# Antibody substitutions against the VWFC domain of rat intestinal mucin-like protein

A lysine in a target loop sat where the two antibody chains met, forming a salt bridge with each in the starting model. The target was the VWFC domain of intestinal mucin-like protein from Rattus norvegicus, and the binder was an antibody Fv.

Target sequence: CGCVGPDNVPREFGEHFEFDCKDCVCLEGGSGIVCQPKKCARGNLTTCEEDGTYLVVEADPDDKCCNTTSCK

Starting design: VH: EVQLVQSGAEVKKPGASVKVSCKASGYIFTVYNIHWVRQAPGQGLEWIGYIDPHSGTPTYRRKFQGRVTMTADTSTSTVYMELSSLRSEDTAVYYCAREEYEGGREIDFVYWGQGTLVTVSS VL: DVQVTQSPSSLSASVGDRVTITCRSSQSLLFNGSYNALSWYLHKPGKAPQLLIYEASNRLSGVPDRFSGSGSGTDFTLTISSLQPEDFATYYCQQDYTVVRTFGQGTKVEIK

Predicted structure:
């Protein structure tokens, strides 16, 4: 047994997959497919603390669902 | 009852490797990721990484990349963590831990193994 | 990595005292506008860590109601409303906003 999610692909219990920039898992016990927004490898800056720097937001070349942030 | 039972204490020399096991019971082994966390004497807790036992795919903290290997054996419901090129600062108690899902969201870390002391000394 | 820093590093208190421990994050932990990705643990020597609070304020089932968590964004507090002898331990905050989890350095609570 398993799950069928929004992509109509059969999934096994415990199977993790990405769909529409969400992390999804097929849970046991009748819960079905559960999705949440994808966590990214690094945190995101919203401001720069050091005077004279500014926030730079760039797409993560390794993950289109994530950005990298830095102060330059 | 969810249980994580780890292998016994290890004493190793610098440069060696150690492989710690974590046997899971009381749930469907492949549904939940298993994480590894360590505590060196007098220090706080340090996350090492996790493995998805369904796919066998691990994710490691960058500090340990290249020295740590995590594997899962679904036939025995056991996860292994191997740490190579041991140094004295790798002396620590190593824990496996399982996440949980509540209301569709991941919760770290509800279930823990009893810990495995790894001592690295010359 | 996202850093979390606790204060104080240690404290001494008597049974019955109200104890407050703070945790500050290097960035906001409010995930997707929905919840704060911060947990609190109790850790005694020779035992595994024990989860007390998840999502900043949710008490895990079975955890006594004298433990409470509060805060949002970057500043979080664990409160023990009436310290008991079994609460002598080291307490850790931990973030799971990113894939990489990080723990605070710990707060040792000693009972006078």
């Amino acid at each position: 047994c398993g799950c069928v999610g929004p992509d109509n692909v059969p999934r096994e219990f415990g199977e993790h997959f990405e769909f529409d920039c969400k992390d999804c898992v097929c849970l046991e016990g009748g819960s079905g497919i559960v999705c949440q927004p994808k966590k990214c490898a690094r945190g995101n800056l919203t401001t720069c603390e050091e005077d004279g720097t500014y926030l730079v937001v760039e797409a993560d070349p390794d993950d289109k669902c994530c950005n990298t942030t830095s102060c330059k | 009852e969810v249980q994580l039972v780890q292998s016994g204490a290890e004493v190793k020399k610098p440069g060696a490797s150690v492989k710690v096991s974590c046997k899971a019971s009381g749930y469907i082994f492949t549904v939940y990721n298993i994480h590894w966390v360590r505590q060196a004497p007098g220090q706080g807790l340090e996350w090492i990484g996790y493995i998805d036992p369904h796919s066998g795919t691990p994710t490691y903290r960058r500090k340990f990349q290249g020295r740590v290997t995590m594997t899962a054996d679904t036939s025995t419901s056991t996860v292994y963590m191997e740490l190579s090129s041991l140094r004295s600062e790798d002396t620590a108690v190593y824990y496996c831990a399982r996440e949980e899902y509540e209301g569709g969201r991941e919760i770290d870390f509800v279930y823990w193994g009893q810990g495995t002391l790894v001592t690295v000394s010359s | 990595d996202v850093q979390v820093t606790q204060s104080p590093s240690s404290l001494s208190a008597s049974v019955g005292d109200r104890v407050t421990i703070t945790c500050r994050s290097s960035q906001s932990l409010l995930f997707n506008g929905s919840y704060n990705a911060l947990s609190w643990y109790l850790h005694k020597p020779g035992k595994a860590p024990q989860l007390l609070i998840y999502e900043a304020s949710n008490r895990l089932s079975g955890v006594p109601d004298r433990f409470s968590g509060s805060g949002s964004g970057t500043d979080f507090t664990l409160t023990i409303s009436s310290l008991q002898p079994e609460d002598f331990a080291t307490y850790y905050c931990q973030q799971d906003y990113t894939v990489v989890r990080t723990f605070g350095q710990g707060t040792k609570v000693e009972i006078k």

Every structure and binding effect described here was predicted by computation, not measured. Numbering is sequential along each chain, and antibody residues are marked heavy or light.

That lysine, target Lys39, lay in a loop covered mostly by the light chain, while the heavy chain faced the target's acidic Glu12 to His16 stretch and hydrophobic Val25 and Leu27. Each candidate was built on and compared with the reference, the best design so far.

## Heavy D52L and E106T

Heavy D52L in CDR-H2 with E106T in CDR-H3 left the prediction about level. Heavy Leu52 rested against target His16, which the aspartate had only grazed. Heavy Thr106 gave up the salt bridge to target Lys39 but hydrogen-bonded to target Gln36. Gains and losses may have cancelled, and the starting design remained the reference.

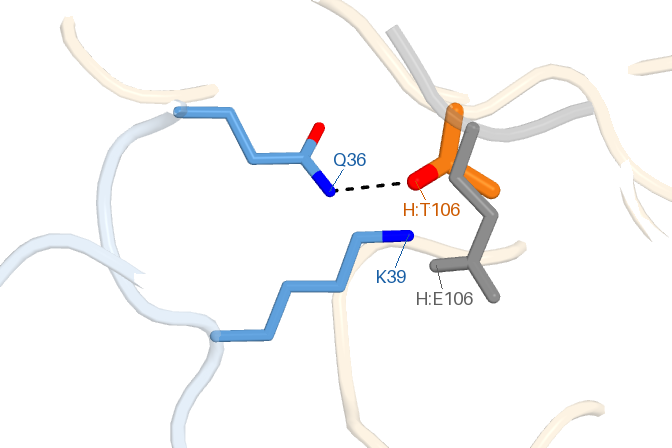
Heavy E106T near target Gln36 and Lys39, with the old side chain gray, the new one orange and target residues blue. These views use one predicted model apiece and draw its polar contacts as dashes; the text follows the consensus of the predictions, so the two can differ.

## Heavy N33Y and H54F

Heavy N33Y in CDR-H1 and H54F in CDR-H2 were together predicted to stabilize the complex. Heavy Tyr33 packed against target His16, which the asparagine had hardly reached. Heavy Phe54 replaced a hydrogen bond to target Glu12 with packing and stayed against target Gly14 and Glu15. The larger rings plausibly covered this stretch more fully. Both were carried forward.

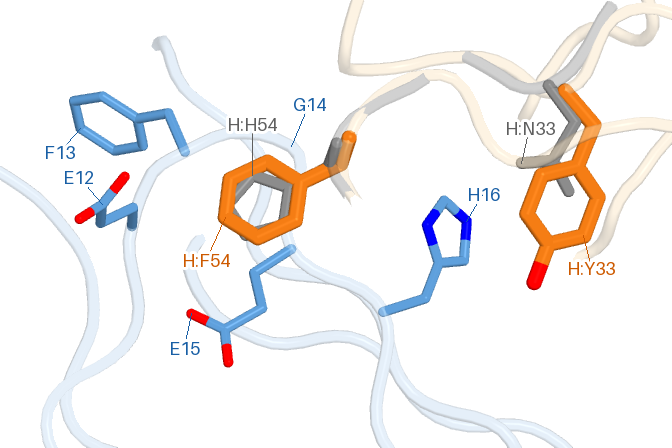
Heavy H54F and N33Y beside target Glu12 through His16.

## Heavy Y101V and light Q27N

With heavy Y101V in CDR-H3 and light Q27N in CDR-L1, the candidate came out far behind in the prediction. Heavy Tyr101 had hydrogen-bonded to target His16 and lain against Val25 and Leu27, while light Gln27 had contacted target Gly43 and the Asn44 backbone. Shortening both may have loosened two separate footholds, but the antibody could not be placed reliably, so its new contacts were unknown. Neither substitution was kept.

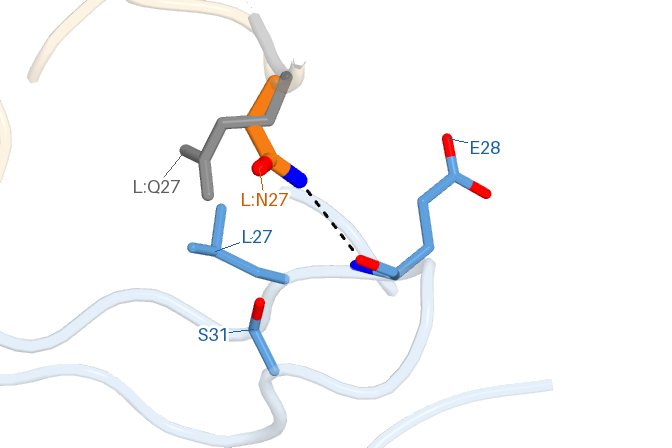
Light Q27N, with the old binder laid onto the new pose and target Leu27, Glu28 and Ser31 drawn.

## Heavy Y33A and F54H

The modelled interface deteriorated with heavy Y33A and F54H. Heavy Ala33 made no lasting contact where the tyrosine had met target His16, while heavy His54 recovered its hydrogen bond to target Glu12. That bond apparently did not make up for the missing ring, and the reference stood.

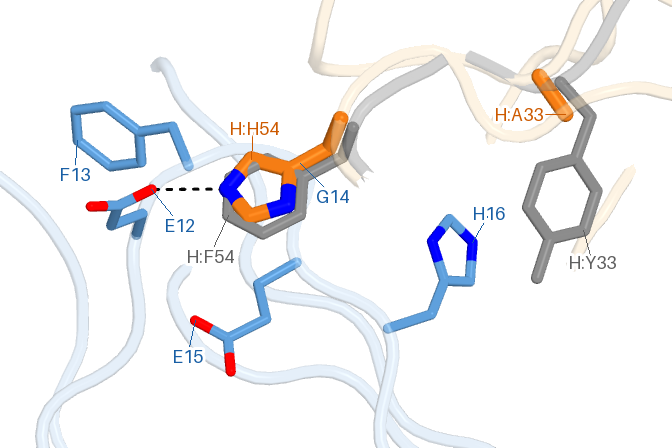
Heavy F54H and Y33A beside target Glu12 through His16.

## Heavy F54K and Y101I

Heavy F54K with Y101I was predicted to destabilize the complex. Heavy Lys54 preserved the packing and added a salt bridge to target Glu12. Heavy Ile101, however, only brushed target Val25 and Val34, losing the tyrosine's contacts, and a hydrogen bond from heavy Glu106 to target Gln36 disappeared. The lost tyrosine seemed the likelier cause, and the pair was dropped.

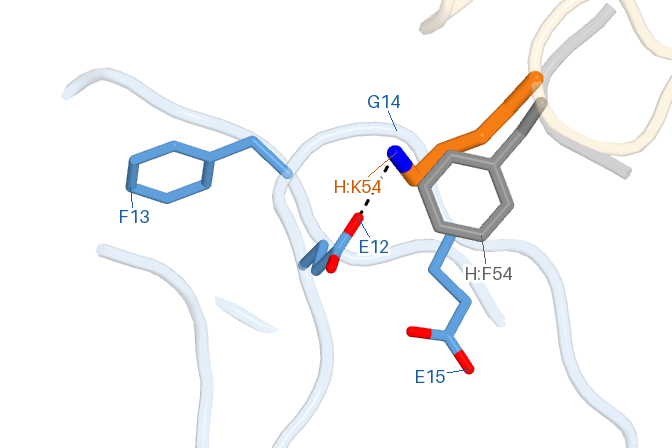
Heavy F54K beside target Glu12 through Glu15.

## Light F31M and N32G

Light F31M and N32G, neighbours in CDR-L1, came out ahead in the prediction. Light Met31 stayed against target Pro37 but lacked the phenylalanine's contact with target Lys39, against which light Arg101 now packed. Light Gly32 retained little of the asparagine's contact with target Pro37. These contacts did not readily explain the gain, though a more flexible loop may have settled better. Both joined the reference.

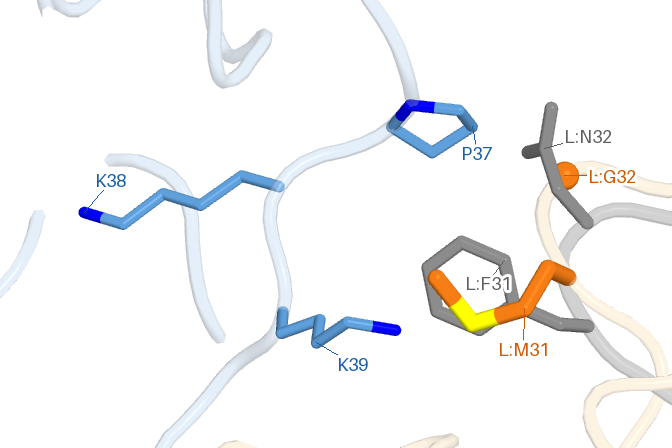
Light F31M and N32G near target Pro37, Lys38 and Lys39.

## Light Y35H and D96E

Light Y35H in CDR-L1 with D96E in CDR-L3 made no appreciable predicted difference. The smaller light His35 nearly lost touch with target Pro37. Light Glu96 kept the backbone hydrogen bond to target Lys39 but not the salt bridge. The contacts did not show why these losses were tolerated, and the reference was unchanged.

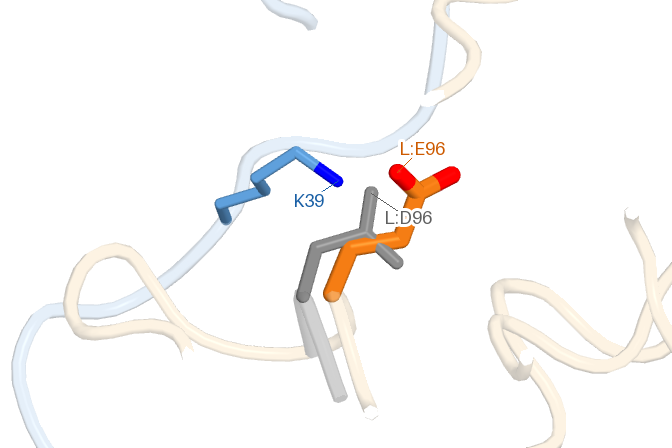
Light D96E beside target Lys39.

## Heavy Y101M and G104L, light Y35H

Combining heavy Y101M and G104L in CDR-H3 with light Y35H made the modelled interface deteriorate. Heavy Met101 lay against target Val25, Val34 and Gln36, without the tyrosine's hold on target His16 and Leu27. Heavy Leu104, like the glycine, only skimmed the target, and light His35 and Met31 both lost packing with target Pro37. Either region could have been responsible, and nothing was retained.

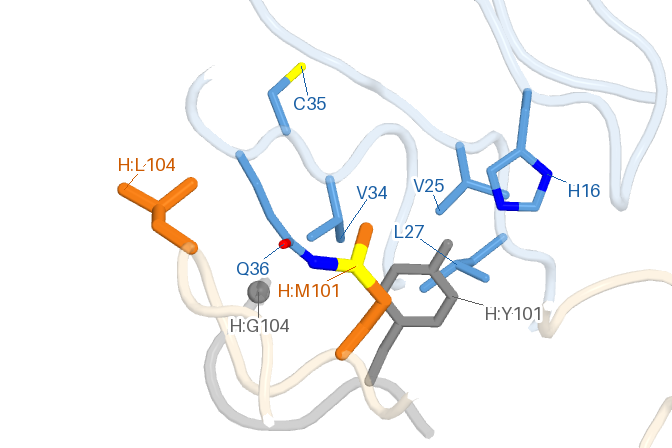
Heavy Y101M and G104L among target His16, Val25, Leu27, Val34, Cys35 and Gln36.

## Heavy I28T and T30K

The modelled interface improved with heavy I28T and T30K in CDR-H1. Heavy Thr28 still packed against target Glu28 and added a hydrogen bond to it. Heavy Lys30 reached target Glu12 to form a salt bridge, whereas the threonine had made only glancing contact nearby. A hydroxyl and a positive charge plausibly suited these acidic residues, and both were kept.

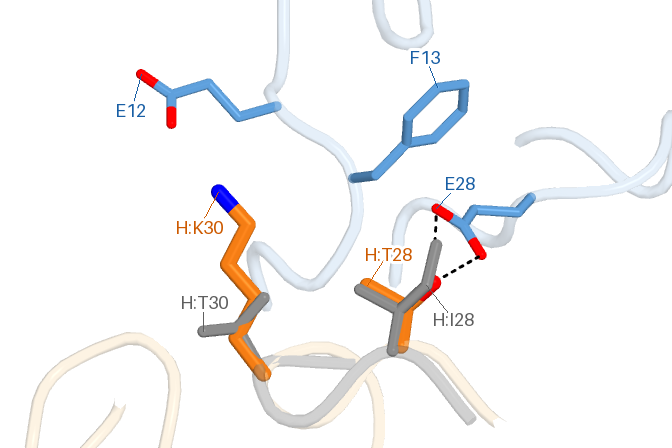
Heavy T30K and I28T near target Glu12, Phe13 and Glu28.

## Heavy Y101V and light V99F

Heavy Y101V, paired with light V99F in CDR-L3, came out behind in the prediction. Heavy Val101 retained target Leu27 but lost His16, Val25 and Val34, and heavy Glu106 lost a hydrogen bond to target Gln36 and its salt bridge to Lys39. Light Phe99 preserved the valine's contacts and added packing against target Cys40. The damage therefore probably arose in CDR-H3, and the candidate was set aside.

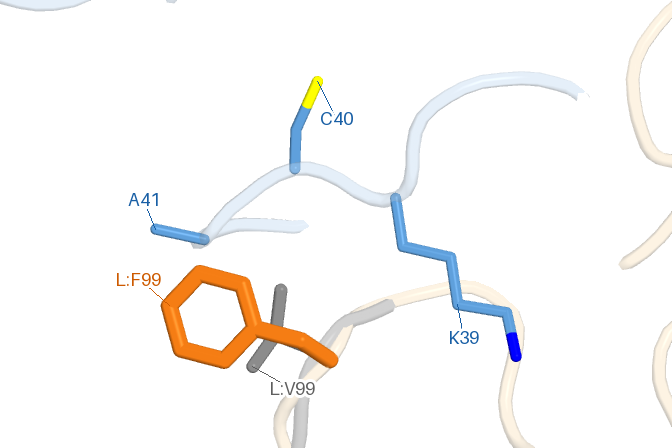
Light V99F beside target Lys39, Cys40 and Ala41.

## Heavy F54K and light V100I

Heavy F54K with light V100I in CDR-L3 was predicted to bind about as well as the reference. Heavy Lys54 again formed a salt bridge with target Glu12, and light Ile100, like the valine, scarcely met target Ala41. Heavy Tyr101 lost its hydrogen bond to target His16, perhaps offsetting the new bridge. Neither substitution was adopted.

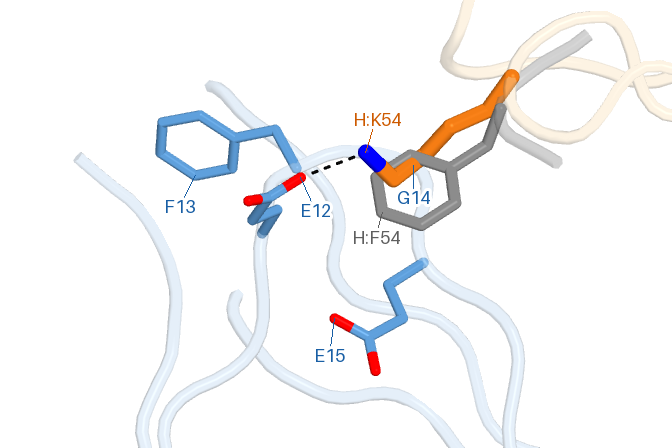
Heavy F54K with target Glu12, Phe13, Gly14 and Glu15.

## Heavy E106S, light Q27S and V100E

Heavy E106S with light Q27S and V100E was predicted to stabilize the complex. Heavy Ser106 kept the hydrogen bonding to target Gln36 without the salt bridge to Lys39. Light Ser27 stayed against target Gly43 but released the Asn44 backbone, and light Glu100 had no stable target contact. Meanwhile, light Tyr97 gained packing against target Gly43 and a hydrogen bond to Asn44, and light Thr98 took over target Ala41 from light Val99. A better-seated CDR-L3 may have been the reason, though no single substitution could be credited. All three were carried forward.

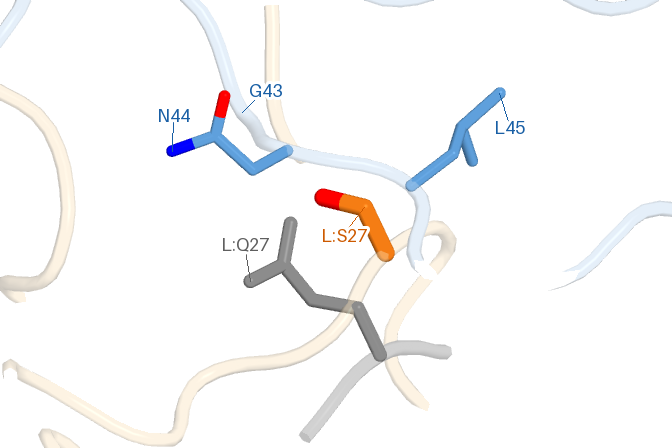
Light Q27S near target Gly43, Asn44 and Leu45.

## Heavy F54H and light V99Y

The prediction hardly moved with heavy F54H and light V99Y. Heavy His54 hydrogen-bonded to target Glu12, but heavy Lys30 lost its salt bridge there. Light Tyr99 shifted its packing from target Lys39 to Cys40 and Ala41, keeping the backbone hydrogen bond to Cys40. These looked like even exchanges, and the reference held.

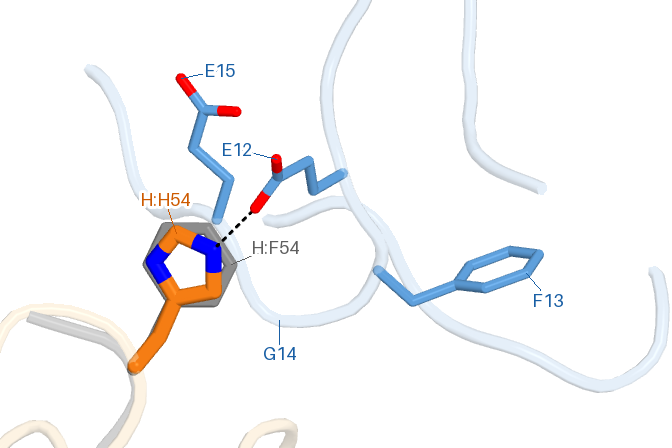
Heavy F54H beside target Glu12 through Glu15.

## Heavy G104V and light V99Y

Heavy G104V with light V99Y came out about even in the prediction. Heavy Val104 stayed at the fringe of the interface, and light Tyr99 again lay against target Cys40 and Ala41. Heavy Arg62 gained a hydrogen bond to the target Ala41 backbone but approached the like-charged target Arg42, and the heavy Lys30 salt bridge was lost. The changes apparently balanced, and neither was kept.

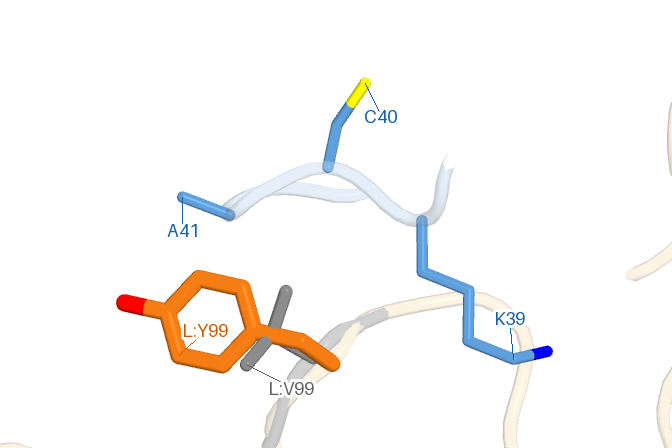
Light V99Y beside target Lys39, Cys40 and Ala41.

## The final design and what the target wants

The best design carried heavy I28T, T30K, N33Y, H54F and E106S with light Q27S, F31M, N32G and V100E. It came out far ahead of the start in the prediction, with moderate confidence in its modelled interface.

Final design: VH: EVQLVQSGAEVKKPGASVKVSCKASGYTFKVYYIHWVRQAPGQGLEWIGYIDPFSGTPTYRRKFQGRVTMTADTSTSTVYMELSSLRSEDTAVYYCAREEYEGGRSIDFVYWGQGTLVTVSS VL: DVQVTQSPSSLSASVGDRVTITCRSSSSLLMGGSYNALSWYLHKPGKAPQLLIYEASNRLSGVPDRFSGSGSGTDFTLTISSLQPEDFATYYCQQDYTVERTFGQGTKVEIK

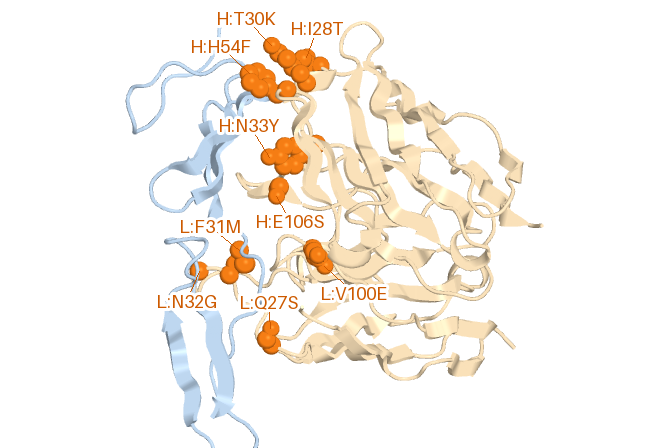
The whole final complex, with the target pale blue, the binder pale orange and side chains that differ from the start as orange spheres.

The predictions favored tyrosine at heavy 101, spanning target His16, Val25 and Leu27, and another at heavy 33 against target His16. Phenylalanine served at heavy 54, although some candidates with lysine or histidine there held level. Facing target Glu28 and Glu12, the favored pair was a hydrogen-bonding side chain at heavy 28 and a positive one at heavy 30.

Along target Gln36 to Asn44, the favored combination had a small polar residue at heavy 106, serine, methionine and glycine at light 27, 31 and 32, and tyrosine at light 97. Light 96 and 99 supplied backbone hydrogen bonds that survived side-chain changes, and neither salt bridge to target Lys39 appeared individually essential. Candidates with extra bulk at heavy 104 or light 99 showed no predicted gain. The clearest thing to avoid was replacing heavy Tyr101: every candidate with valine, isoleucine or methionine there fell behind in the prediction, though each also carried other substitutions.